A lysine stands out on one strand of the phage head closure protein from Peribacillus, its charged tip set among hydrophobic side chains and polar loops. This surface is the target of a 120-residue nanobody. All structures and effects described here are predicted by computation, and none is measured.

Target sequence: MNEFPHIVTIEKEGNIPDGVGGEYLGWLTFKEASDALVIPTTEGHKVFMEYDEEINSTMRVIHGEKKLRINDVIDQGGQNEILLVLCEK

Starting nanobody: DVQLVESGGGLVQAGGSLGLSCAASGTISSINQMGWYRQAPGKQREMVATSIGNLLTIYADSAKGRFTISRDNAKNTVYLQMNSLKPEDTAVYYCNYSPIDGTSSRKQYWGQGTQVTVSS

The two are predicted to dock like this:
């Protein structure tokens, strides 16, 4: 049984065509509709999700209207099972 | 600081049951993660079950349907009931604690471990 109560989207920065032959830096979907637990804290947010080695601190977490920059990513327990994502406010 | 004391390990025949407990003491955050990991000889430590603030319980595939994690928040104690035990469950079982809201958000605490041996 999946017990994660929240759904998030992970975004990464990437180049977006401007329609006139140039590009600008914006946010692109990296991983859509991922199960997670999002907990607000005094210093930001903690996000628990299944381990994914590609998720890193250059990305952000989208939860509802919140756009949460990732400060750090921790393999909880060191066994590639649960990822703890530390986010800004 | 947090101290963790595990108990309940021992020797049991295959098909049997054991209950583990882990009491946390010290500066315990009101919302925290407590869980159980295990390490068999020659293998890496692996998650068995974890409880995140009574909001989420996660089981490893090998534990689903056989093991149950529960908490007594008044005692800051987490339990692991293990049923239908198999020789493959033989390992040292470790209690793990991490604060969720607090100044040391990256810290994890580990117990000393309790041996579980399942004979065929």
């Amino acid at each position: 049984m999946n017990e994660f109560p929240h759904i998030v989207t992970i975004e990464k920065e990437g180049n977006i065509p401007d329609g006139v032959g140039g590009e600008y830096l914006g946010w692109l979907t990296f991983k859509e509709a991922s199960d997670a637990l999002v907990i607000p804290t005094t210093e930001g947010h903690k996000v628990f999700m299944e381990y994914d080695e590609e998720i890193n601190s250059t990305m952000r977490v989208i939860h509802g209207e919140k756009k949460l920059r990732i400060n750090d990513v921790i393999d909880q327990g060191g066994q590639n099972e649960i990822l703890l994502v530390l986010c800004e406010k | 600081d947090v101290q963790l004391v595990e108990s309940g390990g021992g020797l049991v025949q295959a098909g049997g049951s054991l209950g583990l407990s882990c009491a946390a003491s010290g500066t315990i955050s009101s919302i925290n993660q407590m869980g159980w990991y295990r390490q068999a000889p020659g293998k890496q430590r692996e998650m068995v079950a974890t409880s995140i603030g009574n909001l989420l319980t996660i089981y490893a595939d090998s534990a689903k349907g056989r093991f149950t994690i529960s908490r007594d928040n008044a005692k800051n104690t987490v339990y692991l009931q293990m049923n239908s035990l198999k020789p493959e469950d033989t390992a040292v079982y470790y209690c793990n604690y991490s604060p969720i809201d607090g100044t040391s958000s990256r810290k994890q605490y580990w117990g000393q471990g309790t041996q579980v041996t399942v004979s065929s």

Numbering runs sequentially along each chain rather than by an antibody scheme. At the start, the binder's CDR3 backbone hydrogen-bonds to that lysine, target K46, while CDR2 rests on target F4, L37, F48 and I82. Each variant is compared with the baseline, the best design so far, and every edit is to the binder.

The first variant is S98N/D101G. Both residues lie in CDR3, where S98 grazes target Q76 and D101 grazes target T41. So edited, the binder is predicted to bind less strongly, and no reliable pose emerges. Little direct contact is at stake, so a change in loop shape or flexibility may be responsible.

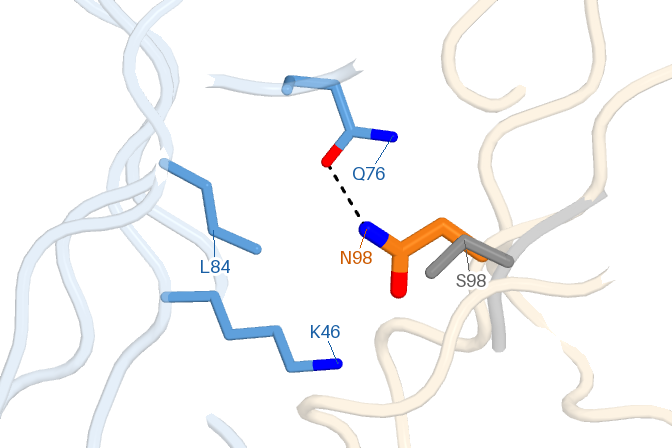
S98N near target K46, Q76 and L84, with the old side chain gray, the new one orange and target residues blue. Throughout, dashed lines are the polar contacts of just the one model drawn; a bond that most other predictions lack is treated as absent in the text.

In I58R/S105A, CDR2 residue I58 starts against target F4 and I82, and the backbone of S105 in CDR3 bonds to target K46. The modelled association seems to hold, and the baseline stays. R58 keeps the packing, plausibly through its aliphatic stem, and adds a salt bridge to target E50. A105 rests on target L86, which binder R106 leaves, but no longer bonds to the lysine. Gains and losses may cancel.

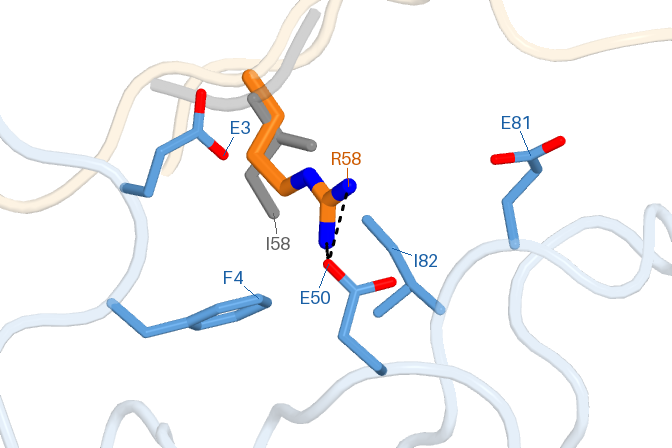
I58R beside target F4, E50 and I82.

P99N/D101L alters a CDR3 proline whose backbone bonds to target K46, along with the aspartate near target T41. The predicted effect is weaker binding, with no dependable pose. Proline restricts the backbone, and losing it may loosen the loop around the lysine.

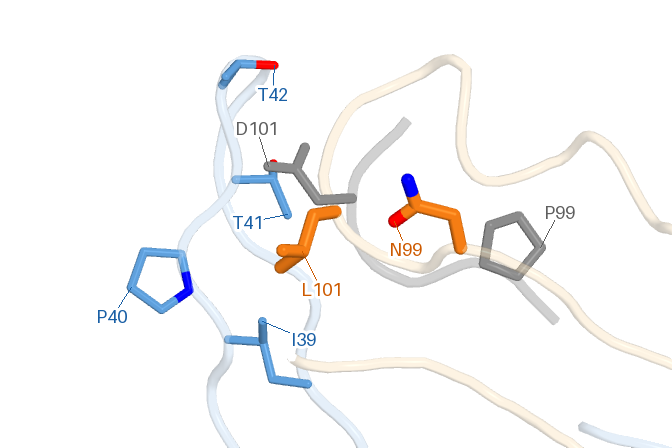
P99N/D101L near target I39, P40, T41 and T42.

I52F/R106K involves CDR2 residue I52, which lies on target L37 and F48, and CDR3 residue R106, which pairs with target D72 and leans on I74 and L86. The resulting binder is expected to grip about as firmly as the baseline, which is retained. F52 extends its packing to target I82, and K106 reproduces the arginine's contacts, as suits another long, positive side chain.

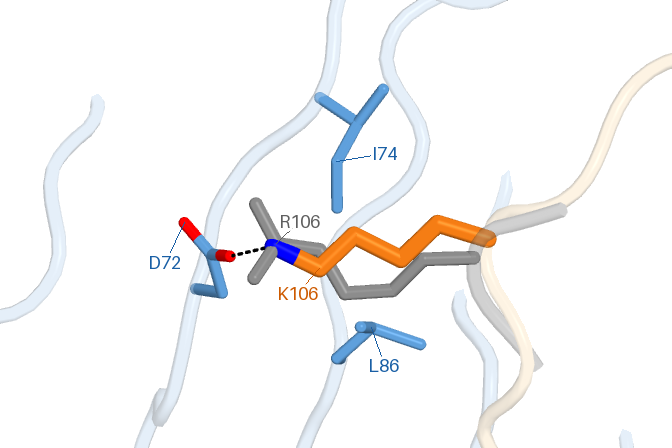
R106K beside target D72, I74 and L86.

L56D/S105T/Q108N changes L56, seated in CDR2 against target E3, F4 and L37, and two CDR3 residues: S105, bonded to target K46, and Q108, brushing target Q76 and G77. From what the model says, these edits likely diminish binding, and the pose becomes uncertain. A carboxylate among hydrophobic groups and near a glutamate is the most plausible cause.

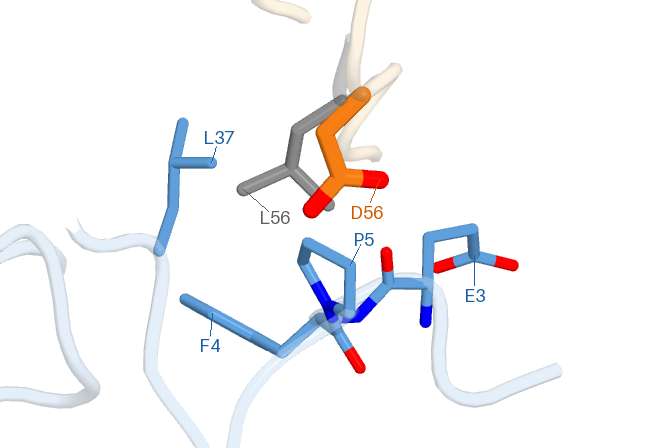
L56D, laid onto the baseline pose, near target E3, F4 and L37.

In I31R/L55I/T103V, only L55 of CDR2 begins with a steady partner, target L37; I31 in CDR1 and T103 in CDR3 have none. The binder is now predicted to bind more readily, and all three edits enter the baseline. R31 hydrogen-bonds to the backbone of target P40, I55 stays on L37, and V103 skims target E43. Binder Y59 also meets target M1, and binder E46 meets target Q79. The arginine's reach may help, although no edit is tested alone.

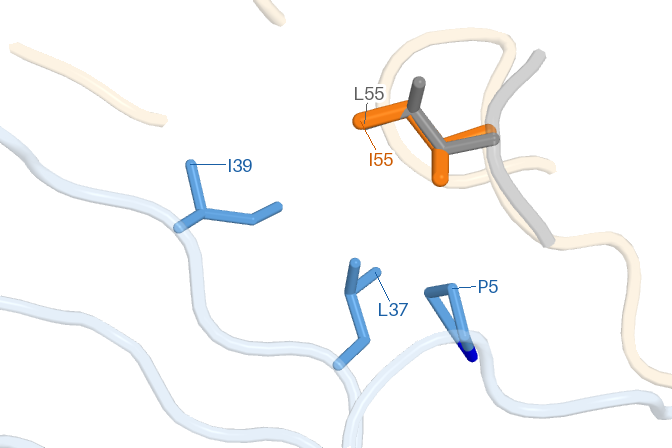
L55I beside target P5, L37 and I39.

I52L/V103S replaces the isoleucine on target L37 and F48 and the valine at the edge of target E43. With these edits, the binder is expected to bind much less strongly, and it finds no settled pose. Since position 103 earlier accommodated polar threonine, suspicion falls on the altered branching at 52.

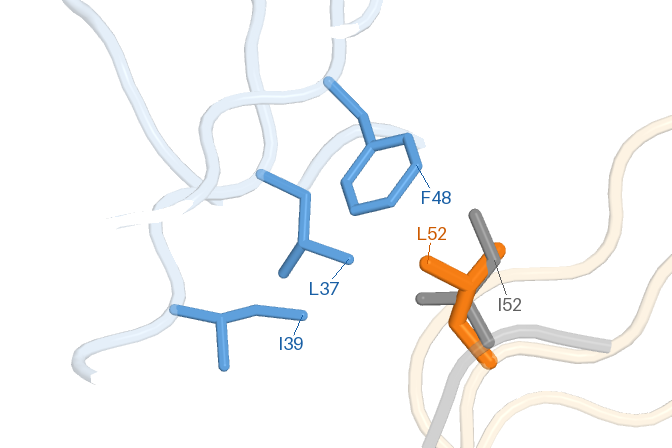
I52L beside target L37, I39 and F48.

Q33R/D101E affects Q33 in CDR1, hydrogen-bonded to target Q76, and D101, which in this baseline packs on target T41 and bonds to the T42 backbone, close to the like charge of E43. The predicted association deteriorates sharply, leaving no trustworthy pose. Longer side chains may overshoot both hydrogen bonds, and arginine could bring positive charge near target K46.

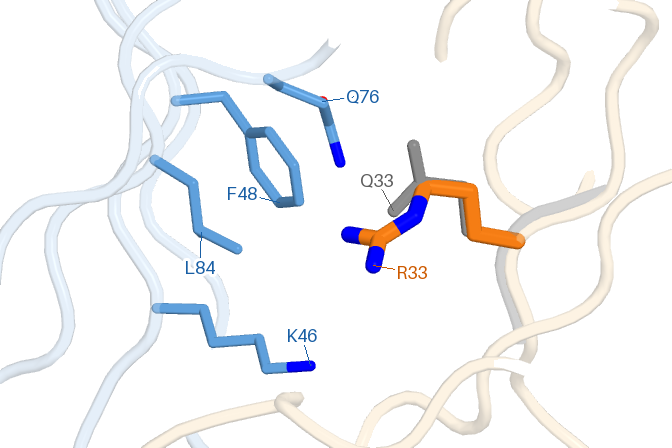
Q33R, laid onto the baseline pose, near target K46, F48 and Q76.

L56F/T57S edits neighbours in CDR2: L56 contacts target N2, F4 and L37, while T57 lightly touches target M1 and N2. The expected effect is far weaker binding, and the model cannot place the binder with confidence. Alongside the aspartate variant, this suggests that position 56 needs leucine's shape as well as its hydrophobicity.

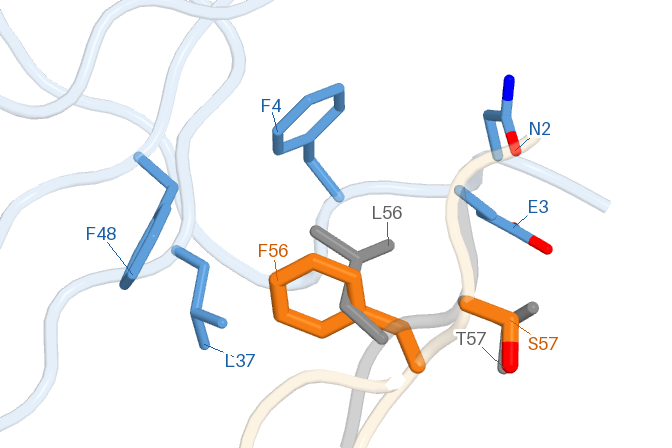
L56F/T57S, laid onto the baseline pose, near target N2, F4 and L37.

In I58A/G102I, I58 begins on target I82, and the backbone of G102 in CDR3 bonds to target T42 and E43. This binder is computed to grip much less firmly, without a reliable pose. Alanine lacks the reach that isoleucine and arginine share, and a bulky, β-branched residue at 102 may distort the loop.

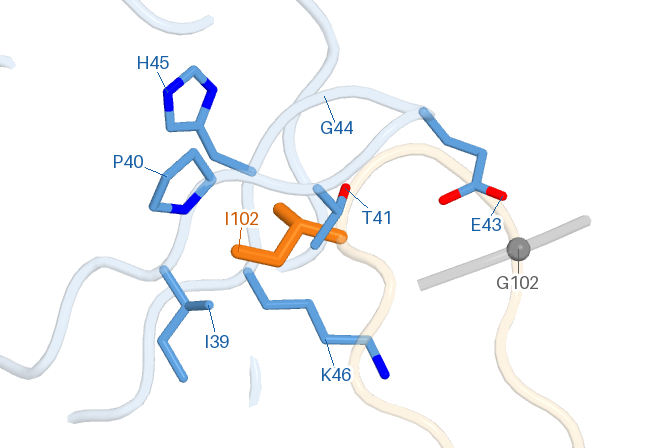
G102I, laid onto the baseline pose, near target T41, E43 and K46.

I52L/D101R/G102P combines an edit over target L37 and F48 with edits to the pair that meets target T41, T42 and E43. According to the model, binding likely falls steeply, and no pose is well defined. Arginine might complement E43, but any benefit could be masked by leucine at 52 or by proline, which constrains the backbone and removes its NH donor.

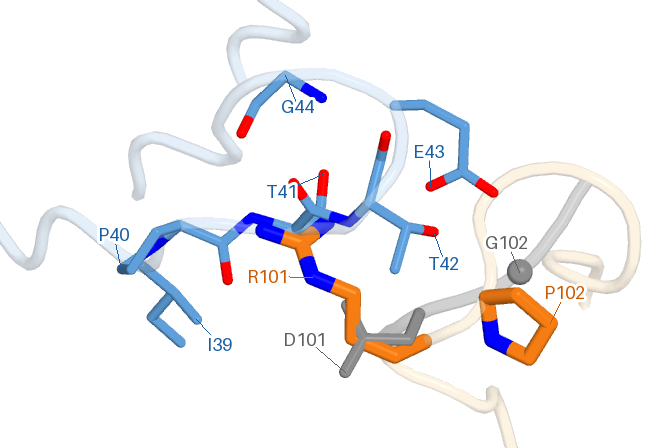
D101R/G102P, laid onto the baseline pose, near target T41, T42 and E43.

I52V/I55K/Y59H lies wholly in CDR2. Both isoleucines touch target L37, I52 also touches F48, and Y59 rests on target M1 with a backbone bond to N2. The edited binder is predicted to bind less readily, and its placement is uncertain. Shortening one hydrophobic side chain and charging another probably leaves L37 poorly covered.

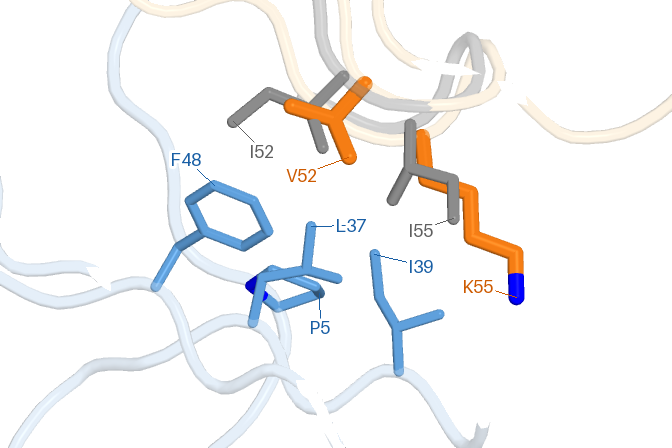
I52V/I55K beside target L37, I39 and F48.

D101L/V103A/R106M changes three CDR3 residues: D101 at target T41 and T42, V103 near target E43, and R106, which lies on target L86 and pairs with D72. These edits are expected to make binding much less strong, and no firm pose results. Leucine cannot make the aspartate's side-chain hydrogen bond, and methionine, unlike the lysine tried earlier, cannot form the salt bridge.

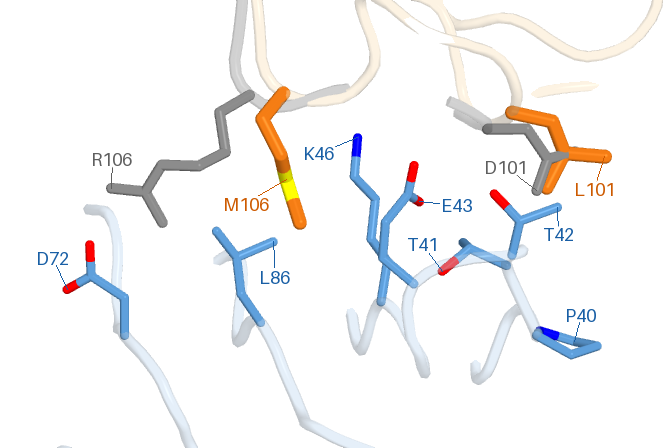
D101L/R106M, laid onto the baseline pose, near target T41, T42, D72 and L86.

I52Y/P99F puts aromatic rings in place of the isoleucine on target L37 and F48 and the proline bonded to target K46. The modelled association deteriorates greatly, with no credible pose. Phenylalanine was tolerated at 52, so the tyrosine hydroxyl or the loss of proline is a likelier cause than ring size there.

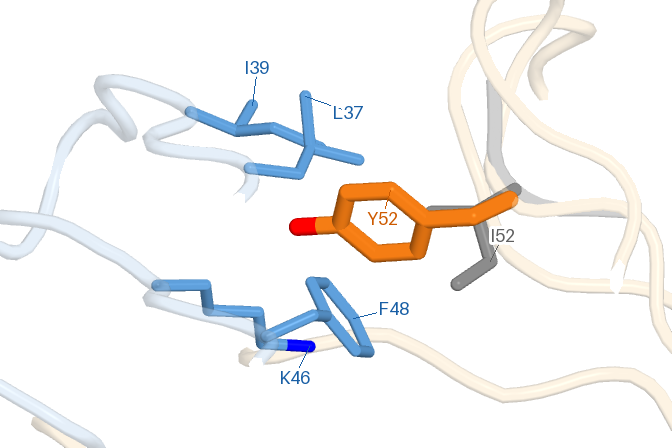
I52Y, laid onto the baseline pose, near target L37, I39 and F48.

In G53D/I100L, G53 of CDR2 has no steady partner, and I100 of CDR3 rests on target I39. The predicted effect is much stronger binding, and both edits join the baseline. The pose shifts: L100 spans target I39 and F48 and makes a backbone bond to K46, while D53 packs on I39. Binder R31 trades its bond to target P40 for packing on I39, and framework M47 meets target G77 and Q79. Fuller enclosure of I39 and F48 may explain the gain, which belongs to the pair.

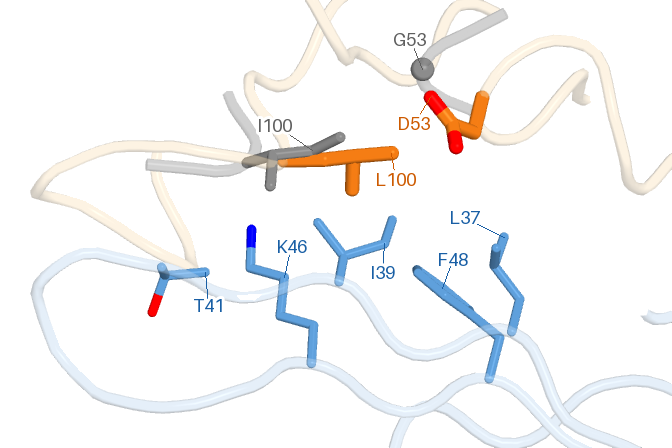
G53D/I100L beside target I39, K46 and F48.

D53G/P99V removes the aspartate from target I39 and replaces the proline at target K46. The result is a binder predicted to grip far less firmly, with no stable placement. Earlier baselines docked with glycine at 53, so the proline edit probably contributes, as asparagine and phenylalanine at 99 also suggest.

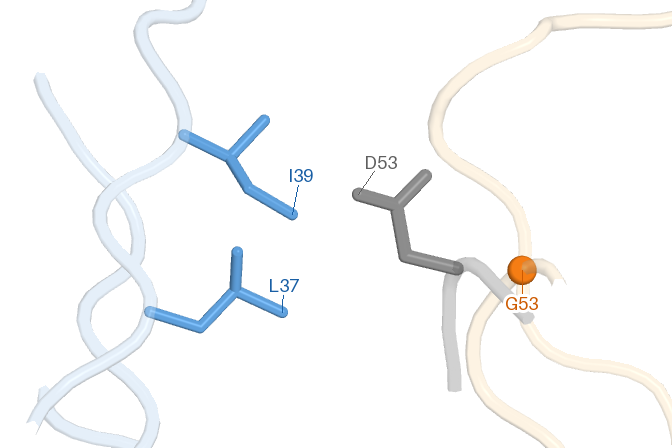
D53G, laid onto the baseline pose, near target L37 and I39.

S98E/G102A concerns S98, now without a steady contact, and G102, whose backbone bonds to target T42. From what the model says, the pair likely enhances binding, and it is carried forward. E98 has no steady partner either, A102 merely grazes T42, and binder I52 gains target I82. These contacts do not readily explain the improvement; alanine may steady the loop without the bulk of isoleucine or the constraint of proline.

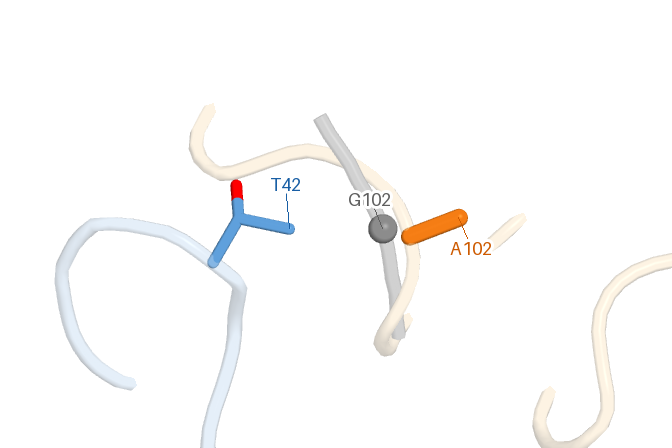
G102A beside target T42.

R31L/I52L replaces R31, on target I39, and I52, now on target F48 and I82. The binder is predicted to bind much less readily, though it retains a pose. L31 still touches I39, but L52 keeps only F48, and binder D53 and L56 lose target I39 and L37 respectively. New contacts elsewhere, such as binder Q33 on target F48, do not compensate. Leucine at 52 seems to unsettle CDR2 packing, consistent with its earlier appearances, although it is never tested alone.

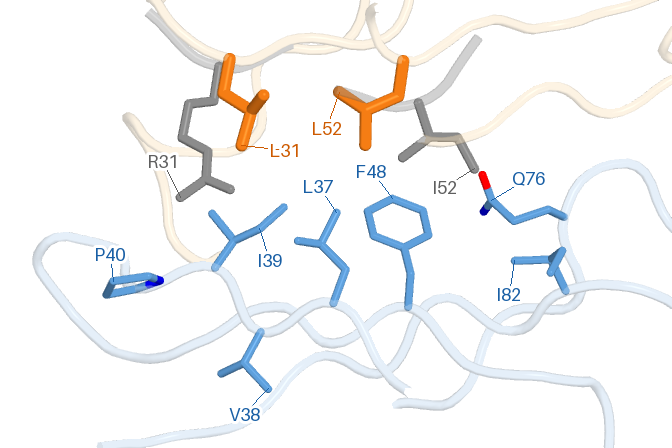
R31L/I52L near target I39, F48 and I82.

The best design overall therefore carries I31R/G53D/L55I/S98E/I100L/G102A/T103V. It has a confidently modelled interface and is predicted to bind far better than the starting nanobody.

Final sequence: DVQLVESGGGLVQAGGSLGLSCAASGTISSRNQMGWYRQAPGKQREMVATSIDNILTIYADSAKGRFTISRDNAKNTVYLQMNSLKPEDTAVYYCNYEPLDAVSSRKQYWGQGTQVTVSS

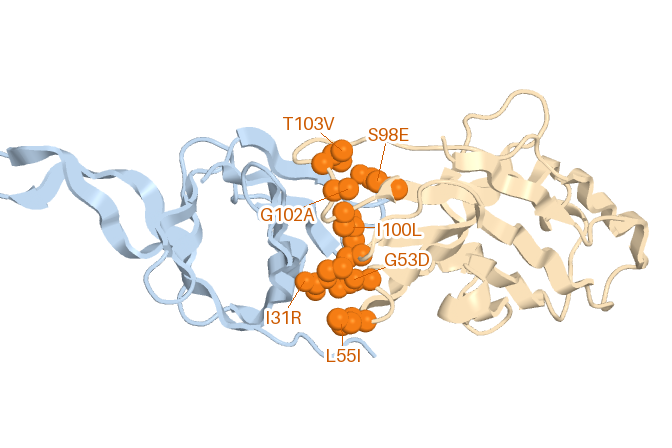
The final complex, with the target pale blue, the binder pale orange and side chains that differ from the start as orange spheres.

The predictions favor a binder that covers target F4, L37, I39, F48 and I82 with well-fitted hydrophobic side chains: isoleucine at 52 (or phenylalanine, in the starting context), isoleucine at 55, leucine at 56 and 100, and enough length at 58. R31 and D53 complete the packing on target I39, and Q33 hydrogen-bonds to target Q76. Target K46 is best met by CDR3 backbone, here from binder positions 99, 100, 103 and 105, with proline kept at 99, aspartate at 101 and a small residue at 102. A long, positive side chain suits 106, over target I74, L84 and L86.

The predictions disfavor charge at 55 or 56, an aromatic ring at 56, leucine, valine or tyrosine at 52, alanine at 58, and isoleucine or proline at 102. Because every variant combines edits, these preferences remain inferences about individual positions.